# Substitutions in a minibinder against universal stress protein E

The target was universal stress protein E from Gammaproteobacteria.

Target sequence: MAKYQSMLVVIDPNQDDQPALRRAVYLHQRIGGRIKAFLPIYDFSYEMTTLLSPDERTAMRQGVIAQRTAWIREQAKFYLESGVPIDVKVVWHNRPFERLFRRWSVRNTICC

Starting binder: SRGYLEAQERIVEKKIRIAKRILRELDEGEEETFRRRPGMSPENRAEIRKADDLMRRVIRNKIGKLRAELREIRRRLAA

Backbone model:
């Protein structure tokens, strides 16, 4: 059995404290492994796809992903500076039941 | 033809209404987010606003393009 694991932490962008990330760092210190810090954001609504060109949608997506990635890295800066291996991933999710593109609120979760 | 231009005018007007509604809903969603988290730091609020402002900029730019299209259609209909 591999002694090295990958932990998935879902970040809630609407709170300052990220207890799941703190717990994942604690586990990393005891049993090793890598941490993937995941932030889902809303995908484009149907109306947005009829309004914006593919290039405009790509530019918006890239800008928001870059800004949110920088924010997560700032939240995790002390862990990153101490050498904790955290991979940051910002991903679009489809939320067809939200009106337009409301930000997805996901509880902090640790998953293997 | 005039009929084609009139149809295009209606389409562009509808797109402008949709874009304005998207901006209002973005504002309302941002305000709701801050209302639901009153203890959120000013720094985190500013970061959320930065992300939303990126989206607002793209949508406002599109409104500007649509308004220019609408002016041109109306100019051609008046000729």
């Amino acid at each position: 059995m591999a002694k090295y694991q990958s932990m998935l932490v879902v970040i809630d962008p609407n709170q300052d404290d990220q207890p799941a990330l703190r717990r994942a760092v604690y586990l990393h210190q005891r049993i090793g492994g890598r941490i993937k810090a995941f932030l889902p954001i809303y995908d484009f609504s149907y109306e947005m796809t009829t309004l914006l060109s593919p290039d405009e949608r790509t530019a918006m997506r890239q800008g928001v992903i870059a800004q949110r990635t920088a924010w997560i890295r700032e939240q995790a800066k002390f862990y990153l500076e101490s050498g904790v291996p955290i991979d940051v991933k910002v991903v679009w999710h489809n939320r067809p039941f939200e009106r337009l593109f409301r930000r997805w609120s996901v509880r902090n979760t640790i998953c293997c | 033809s005039r009929g084609y231009l009139e149809a295009q005018e209606r389409i562009v007007e509808k797109k402008i209404r949709i874009a304005k509604r998207i901006l209002r809903e973005l504002d309302e969603g941002e305000e709701e987010t801050f209302r639901r988290r009153p203890g959120m730091s000013p720094e985190n609020r500013a970061e959320i606003r930065k992300a939303d402002d990126l989206m607002r900029r793209v949508i406002r730019n599109k409104i500007g393009k649509l308004r220019a299209e609408l002016r041109e259609i109306r100019r051609r209909l008046a000729a």

All structures and effects on binding described here were computed, and none was measured.

## V58S

Val58, in the binder's second helix, rested against target Leu52 and Met60. Predicted affinity decreased sharply with V58S. The mutant could not be placed reliably on the target, probably because a small, polar serine left this hydrophobic patch poorly covered.

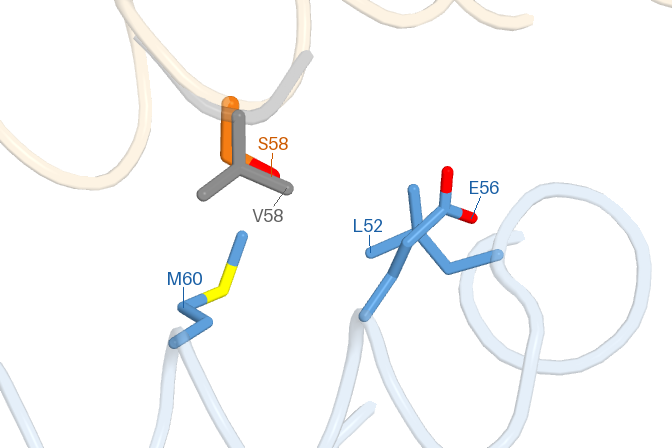
V58S overlaid on the parent's pose near target Leu52, Glu56 and Met60, with the old side chain gray, the new one orange and target residues blue. Each close-up shows one of several predicted models, with close polar atoms joined by dashes; the text counts only contacts that most of the models share.

## A19E and N44I

Ala19, in the binder's first helix, touched target Leu51, while Asn44, in the second, hydrogen-bonded to target Trp71 and the Pro13 backbone. The double mutant was predicted to bind more weakly, and its pose was uncertain. Either a charge beside leucine or the loss of asparagine's amide could have been responsible.

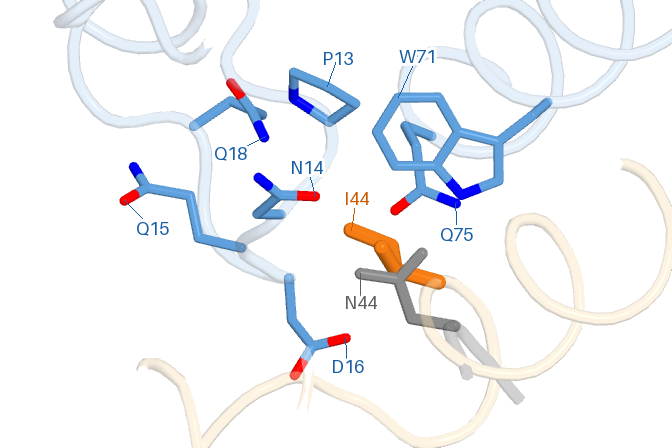
N44I overlaid on the parent's pose near target Pro13, Asp16 and Trp71.

## E47A

Binder Glu47, in the second helix, lay against target Trp71, with backbone hydrogen bonds to Gln67 and Arg68 and a side-chain bond to Gln67. E47A increased predicted affinity and became the parent. Alanine kept the backbone bonds and the Trp71 contact, suggesting that a compact side chain suited this spot and that glutamate's extra bond was dispensable.

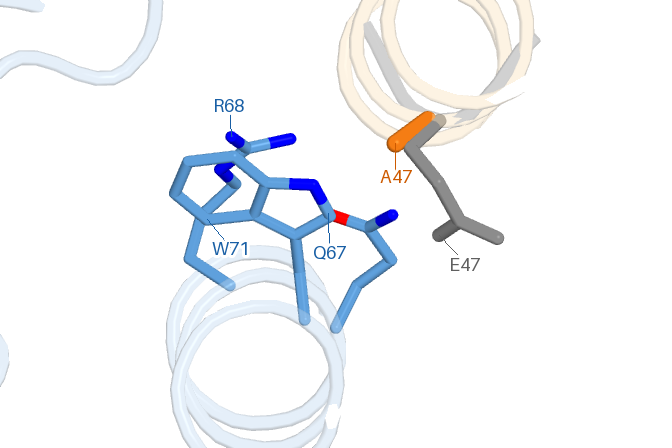
E47A with target Gln67, Arg68 and Trp71.

## K15W and N44Q

Lys15, in the binder's first helix, grazed target Thr50 and Leu51. Binder Asn44 touched target Trp71 and hydrogen-bonded to Asp16 and the backbone of Pro13 and Gln15. Together, the substitutions were predicted to diminish binding greatly. No dependable pose emerged; tryptophan may have been too bulky, or glutamine too long to reproduce asparagine's bonds.

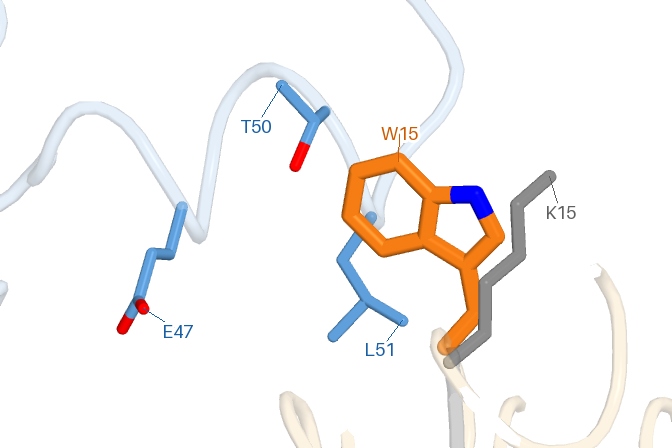
K15W overlaid on the parent's pose near target Glu47, Thr50 and Leu51.

## I59T

Ile59, in the binder's second helix, made only light contact with target Met48 and Met60. I59T came out far behind in the prediction. Threonine brushed target Met48 and Leu51, and binder Ala47 lost its bond to target Gln67. A polar hydroxyl may have suited these nonpolar surroundings poorly.

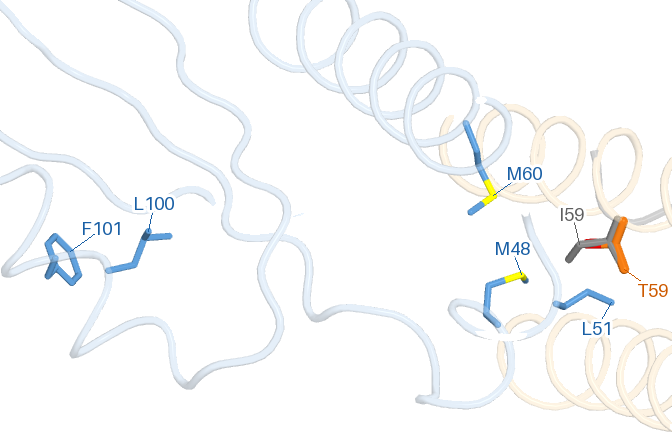
I59T with target Met48, Leu51, Met60, Leu100 and Phe101.

## R36K

Arg36, at the end of the binder's first helix, had no lasting contact with the target. R36K left predicted affinity about the same, and the parent was kept. Lysine also stayed clear of the target while preserving the charge.

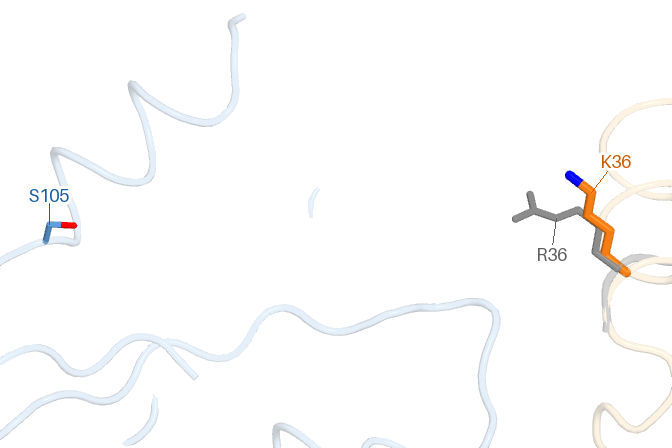
R36K with target Ser105.

## S41K

Ser41, in the binder's loop, hydrogen-bonded to target Asp16 through both backbone and side chain. S41K was predicted to bind about as tightly as the parent and was not retained. Lysine kept the backbone bond and lay against Asp16, which may have compensated for the missing hydroxyl.

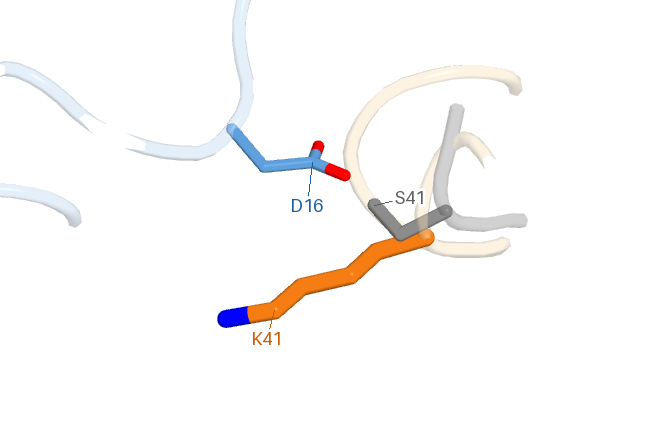
S41K with target Asp16.

## I48L

Ile48, in the binder's second helix, skimmed target Pro13, Asn14 and Arg68. Predicted affinity decreased with I48L. Leucine made the same faint contacts, but binder Ala47 lost its bond to target Arg68, so the different branching may have nudged the helix.

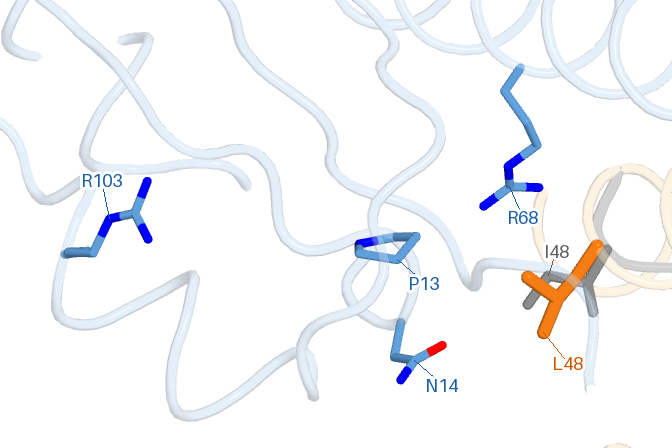
I48L with target Pro13, Asn14, Arg68 and Arg103.

## R37G

Arg37, in the binder's loop, formed a salt bridge with target Asp12. R37G was predicted to bind much more weakly. Glycine only grazed target Asn14, and binder Ala47 lost its bond to target Arg68. Removing the side chain probably both left the site without a polar partner and loosened the loop.

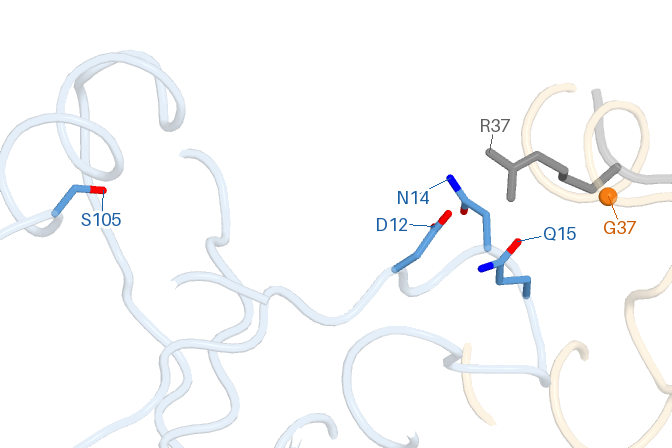
R37G with target Asp12, Asn14 and Gln15.

## A47R

Binder Ala47 touched target Trp71 and bonded through its backbone to Gln67 and Arg68. A47R came out behind in the prediction. Arginine traded these contacts for a salt bridge with target Asp16, and binder Asn44 also lost its packing against Trp71. The new ion pair apparently did not make up for the disruption.

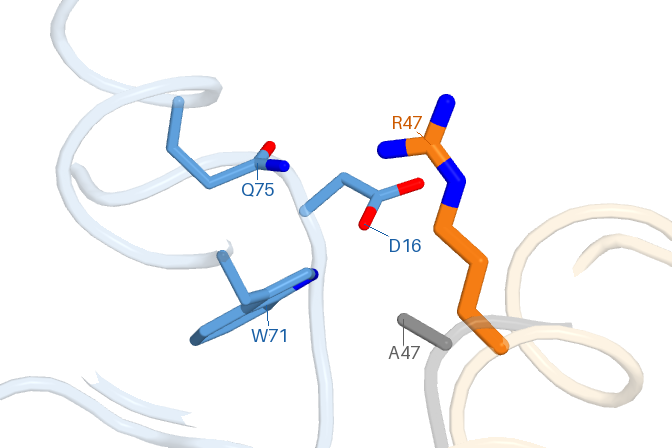
A47R with target Asp16, Trp71 and Gln75, the parent binder overlaid on the mutant's pose.

## M40E and A47G

Met40, in the binder's loop, lay against target Asn14, and binder Ala47 engaged target Gln67, Arg68 and Trp71. Predicted affinity decreased steeply for the pair. Neither new residue held a stable contact, and binder Ser41 lost its bonds to target Asp16. Glutamate may have been repelled by nearby aspartates, or glycine may have destabilized the helix.

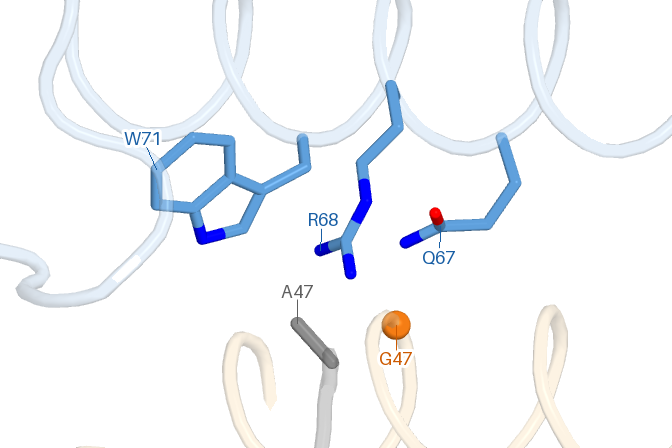
A47G with target Gln67, Arg68 and Trp71.

## A51K

Ala51, in the binder's second helix, scarcely reached target Val64, Gln67 and Arg68. A51K was predicted to boost binding substantially and joined E47A in the parent. Lysine packed against Val64 and Arg68. Given the neighboring positive charge, the gain probably came from its long hydrocarbon stem filling a gap.

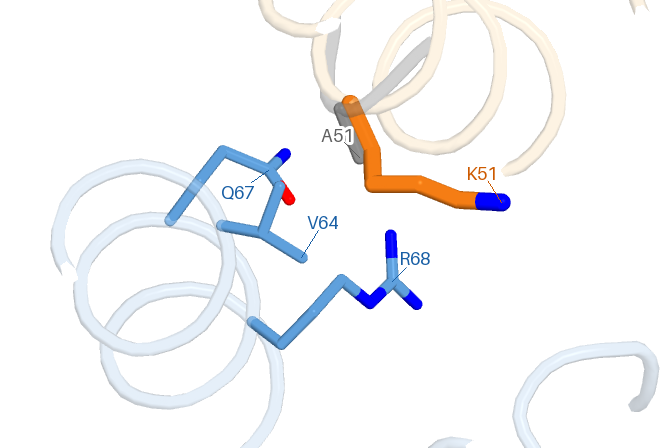
A51K with target Val64, Gln67 and Arg68.

## K51Q

Binder Lys51 lay along target Val64 and Arg68. With K51Q, predicted affinity decreased markedly. Glutamine still touched Val64 but hydrogen-bonded to Arg68 instead of packing against it, and binder Asn44, Ala47 and Met55 lost contacts. This suggested that lysine's longer nonpolar reach mattered more than a hydrogen bond.

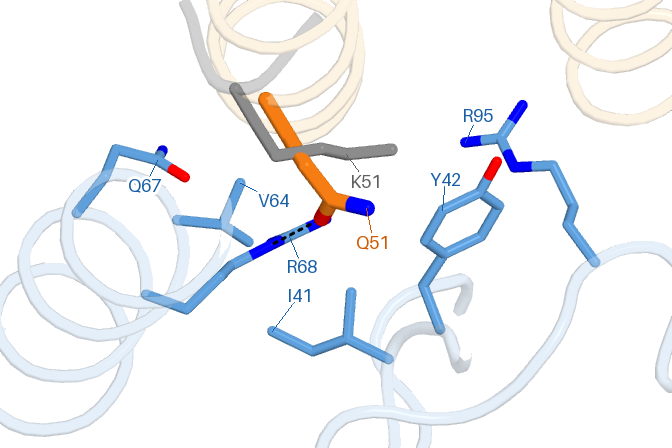
K51Q with target Val64, Gln67 and Arg68.

## I22Y and K50E

Ile22, in the binder's first helix, contacted target Glu47 and Met48; Lys50, in the second, touched target Gln67. The mutant came out level in the prediction, so the parent stood. Tyrosine met target Ser45 and Met48, while glutamate added a hydrogen bond to Gln67. Both sites may have been tolerant, or their effects may have cancelled.

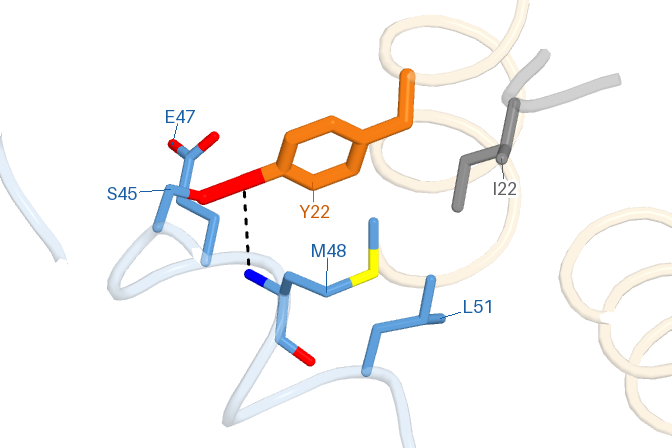
I22Y with target Ser45, Glu47, Met48 and Leu51.

## R37N and L54I

Binder Arg37 formed a salt bridge with target Asp12 and both touched Asn14 and bonded to its backbone. Leu54, in the binder's second helix, contacted target Gln67. The double mutant was predicted to bind more tightly, and both substitutions entered the parent. Asparagine hydrogen-bonded to target Gln15, while isoleucine covered Gly63, Val64 and Gln67. Either the new bond or broader packing could have helped, but the salt bridge was evidently not essential.

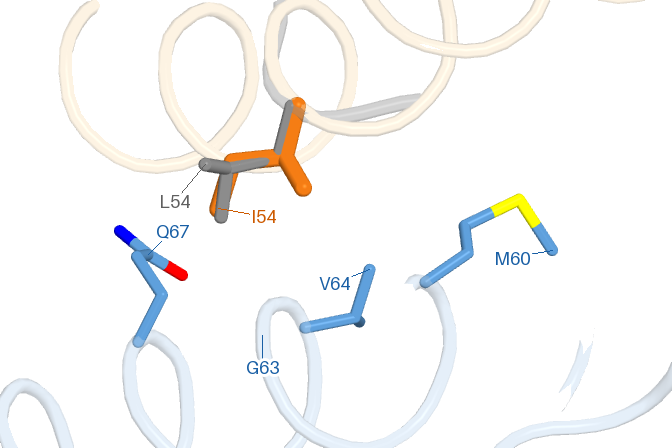
L54I with target Met60, Gly63, Val64 and Gln67.

## G39K

Gly39, in the binder's loop, had only marginal contact with target Asp16. Predicted affinity was essentially unchanged by G39K, which was not carried forward. Lysine likewise hardly reached Asp16, so its charge probably had little to act on.

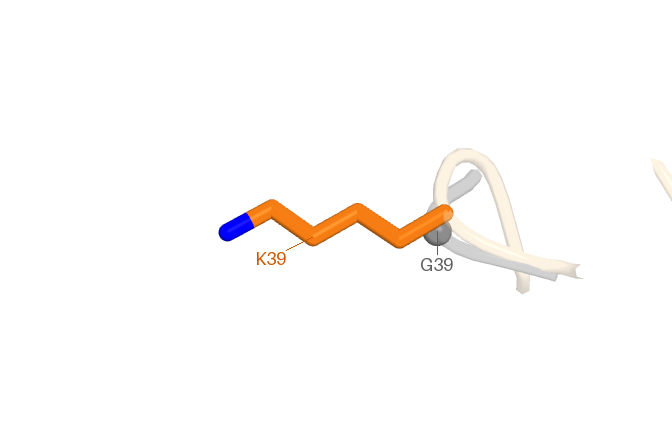
G39K, with no target residue near enough to be drawn.

## A47F and L66Y

Binder Ala47 touched target Trp71 and bonded to Gln67, while Leu66, in the same helix, grazed target Leu51. This mutant came out far behind in the prediction. Phenylalanine added contact with target Glu74, and tyrosine packed against Leu51 and bonded to its backbone. However, binder Asn44, Met55 and Lys62 lost contacts, suggesting that one or both rings shifted the helix.

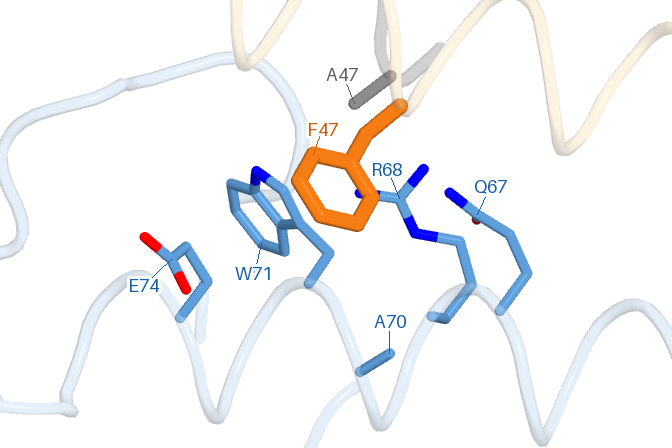
A47F with target Gln67, Arg68, Trp71 and Glu74.

## E25W and A47E

Glu25, in the binder's first helix, touched target Phe44 and hydrogen-bonded to Ser45, close to the like charge of target Glu47. Binder Ala47 contacted target Gln67 and Trp71. The substitutions were predicted to diminish binding severely, and the pose became unreliable. Restoring glutamate reversed an earlier predicted gain, though tryptophan's bulk may also have contributed.

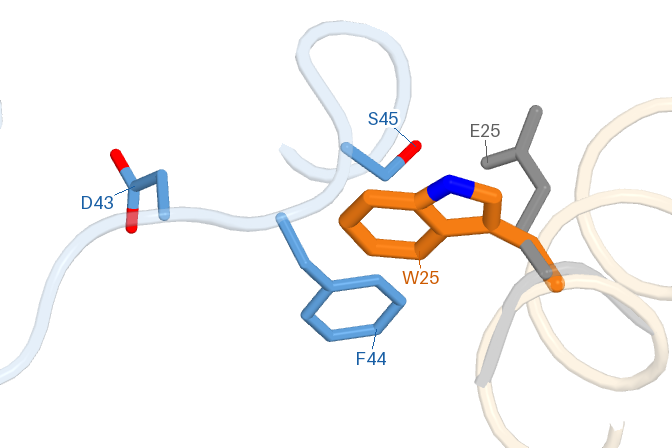
E25W overlaid on the parent's pose near target Asp43, Phe44 and Ser45.

## I22L and K65Q

Binder Ile22 contacted target Phe44, Glu47, Met48 and Leu51, while Lys65, in the binder's second helix, only brushed target Glu56. Predicted affinity hardly moved, and the parent was retained. Leucine kept only the Met48 contact, perhaps the one that mattered most, and glutamine remained at the fringe of Glu56.

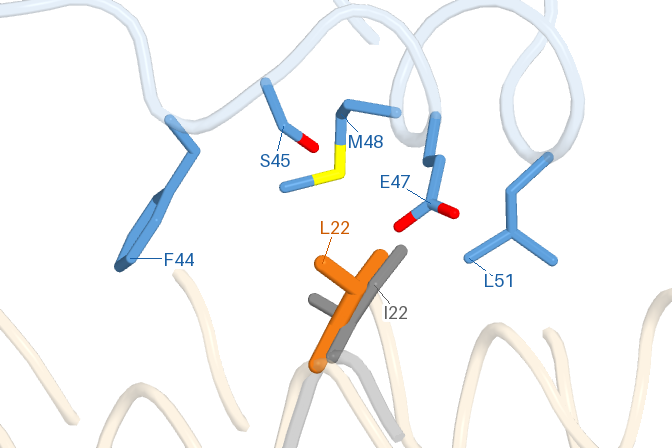
I22L with target Phe44, Glu47, Met48 and Leu51.

## The best design and the target's preferences

The best design carried R37N, E47A, A51K and L54I. It had a confidently modelled interface and was predicted to bind much more tightly than the starting binder.

Final binder: SRGYLEAQERIVEKKIRIAKRILRELDEGEEETFRRNPGMSPENRAAIRKKDDIMRRVIRNKIGKLRAELREIRRRLAA

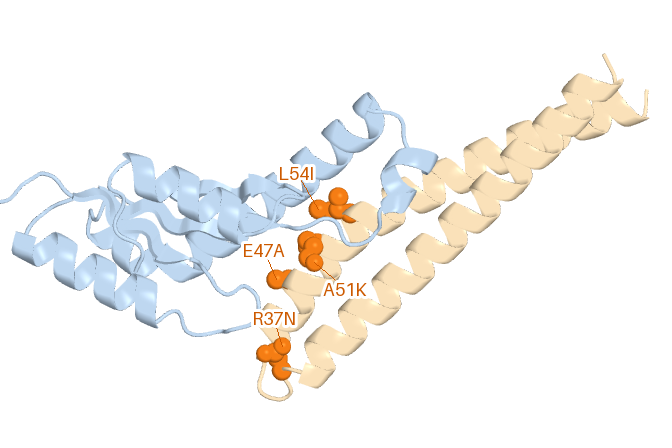
The final complex, with the target pale blue, the binder pale orange and side chains that differ from the start as orange spheres.

The predictions favored nonpolar packing along the binder's second helix: valine at 58 against target Leu52 and Met60, isoleucine at 59 against Met48, and lysine's long stem at 51 against Val64 and Arg68. Binder Ile54 and Met55 extended this surface, although neither was tested alone. At binder position 47, beside target Trp71, the preference was for small, helix-forming alanine, and at 48 for isoleucine over leucine.

Toward target residues 13–16, the best model relied on hydrogen bonds from binder Asn37, Ser41 and Asn44; Asn44 was replaced only in pairs of substitutions, each predicted to diminish binding. Binder positions 36, 39 and 41 tolerated lysine, and 22, 50 and 65 appeared permissive in double mutants.

The predictions argued against serine at binder position 58, threonine at 59, alanine or glutamine at 51, glycine at 37 and long charged side chains at 47. New hydrogen bonds or salt bridges were generally not favored when they displaced existing packing.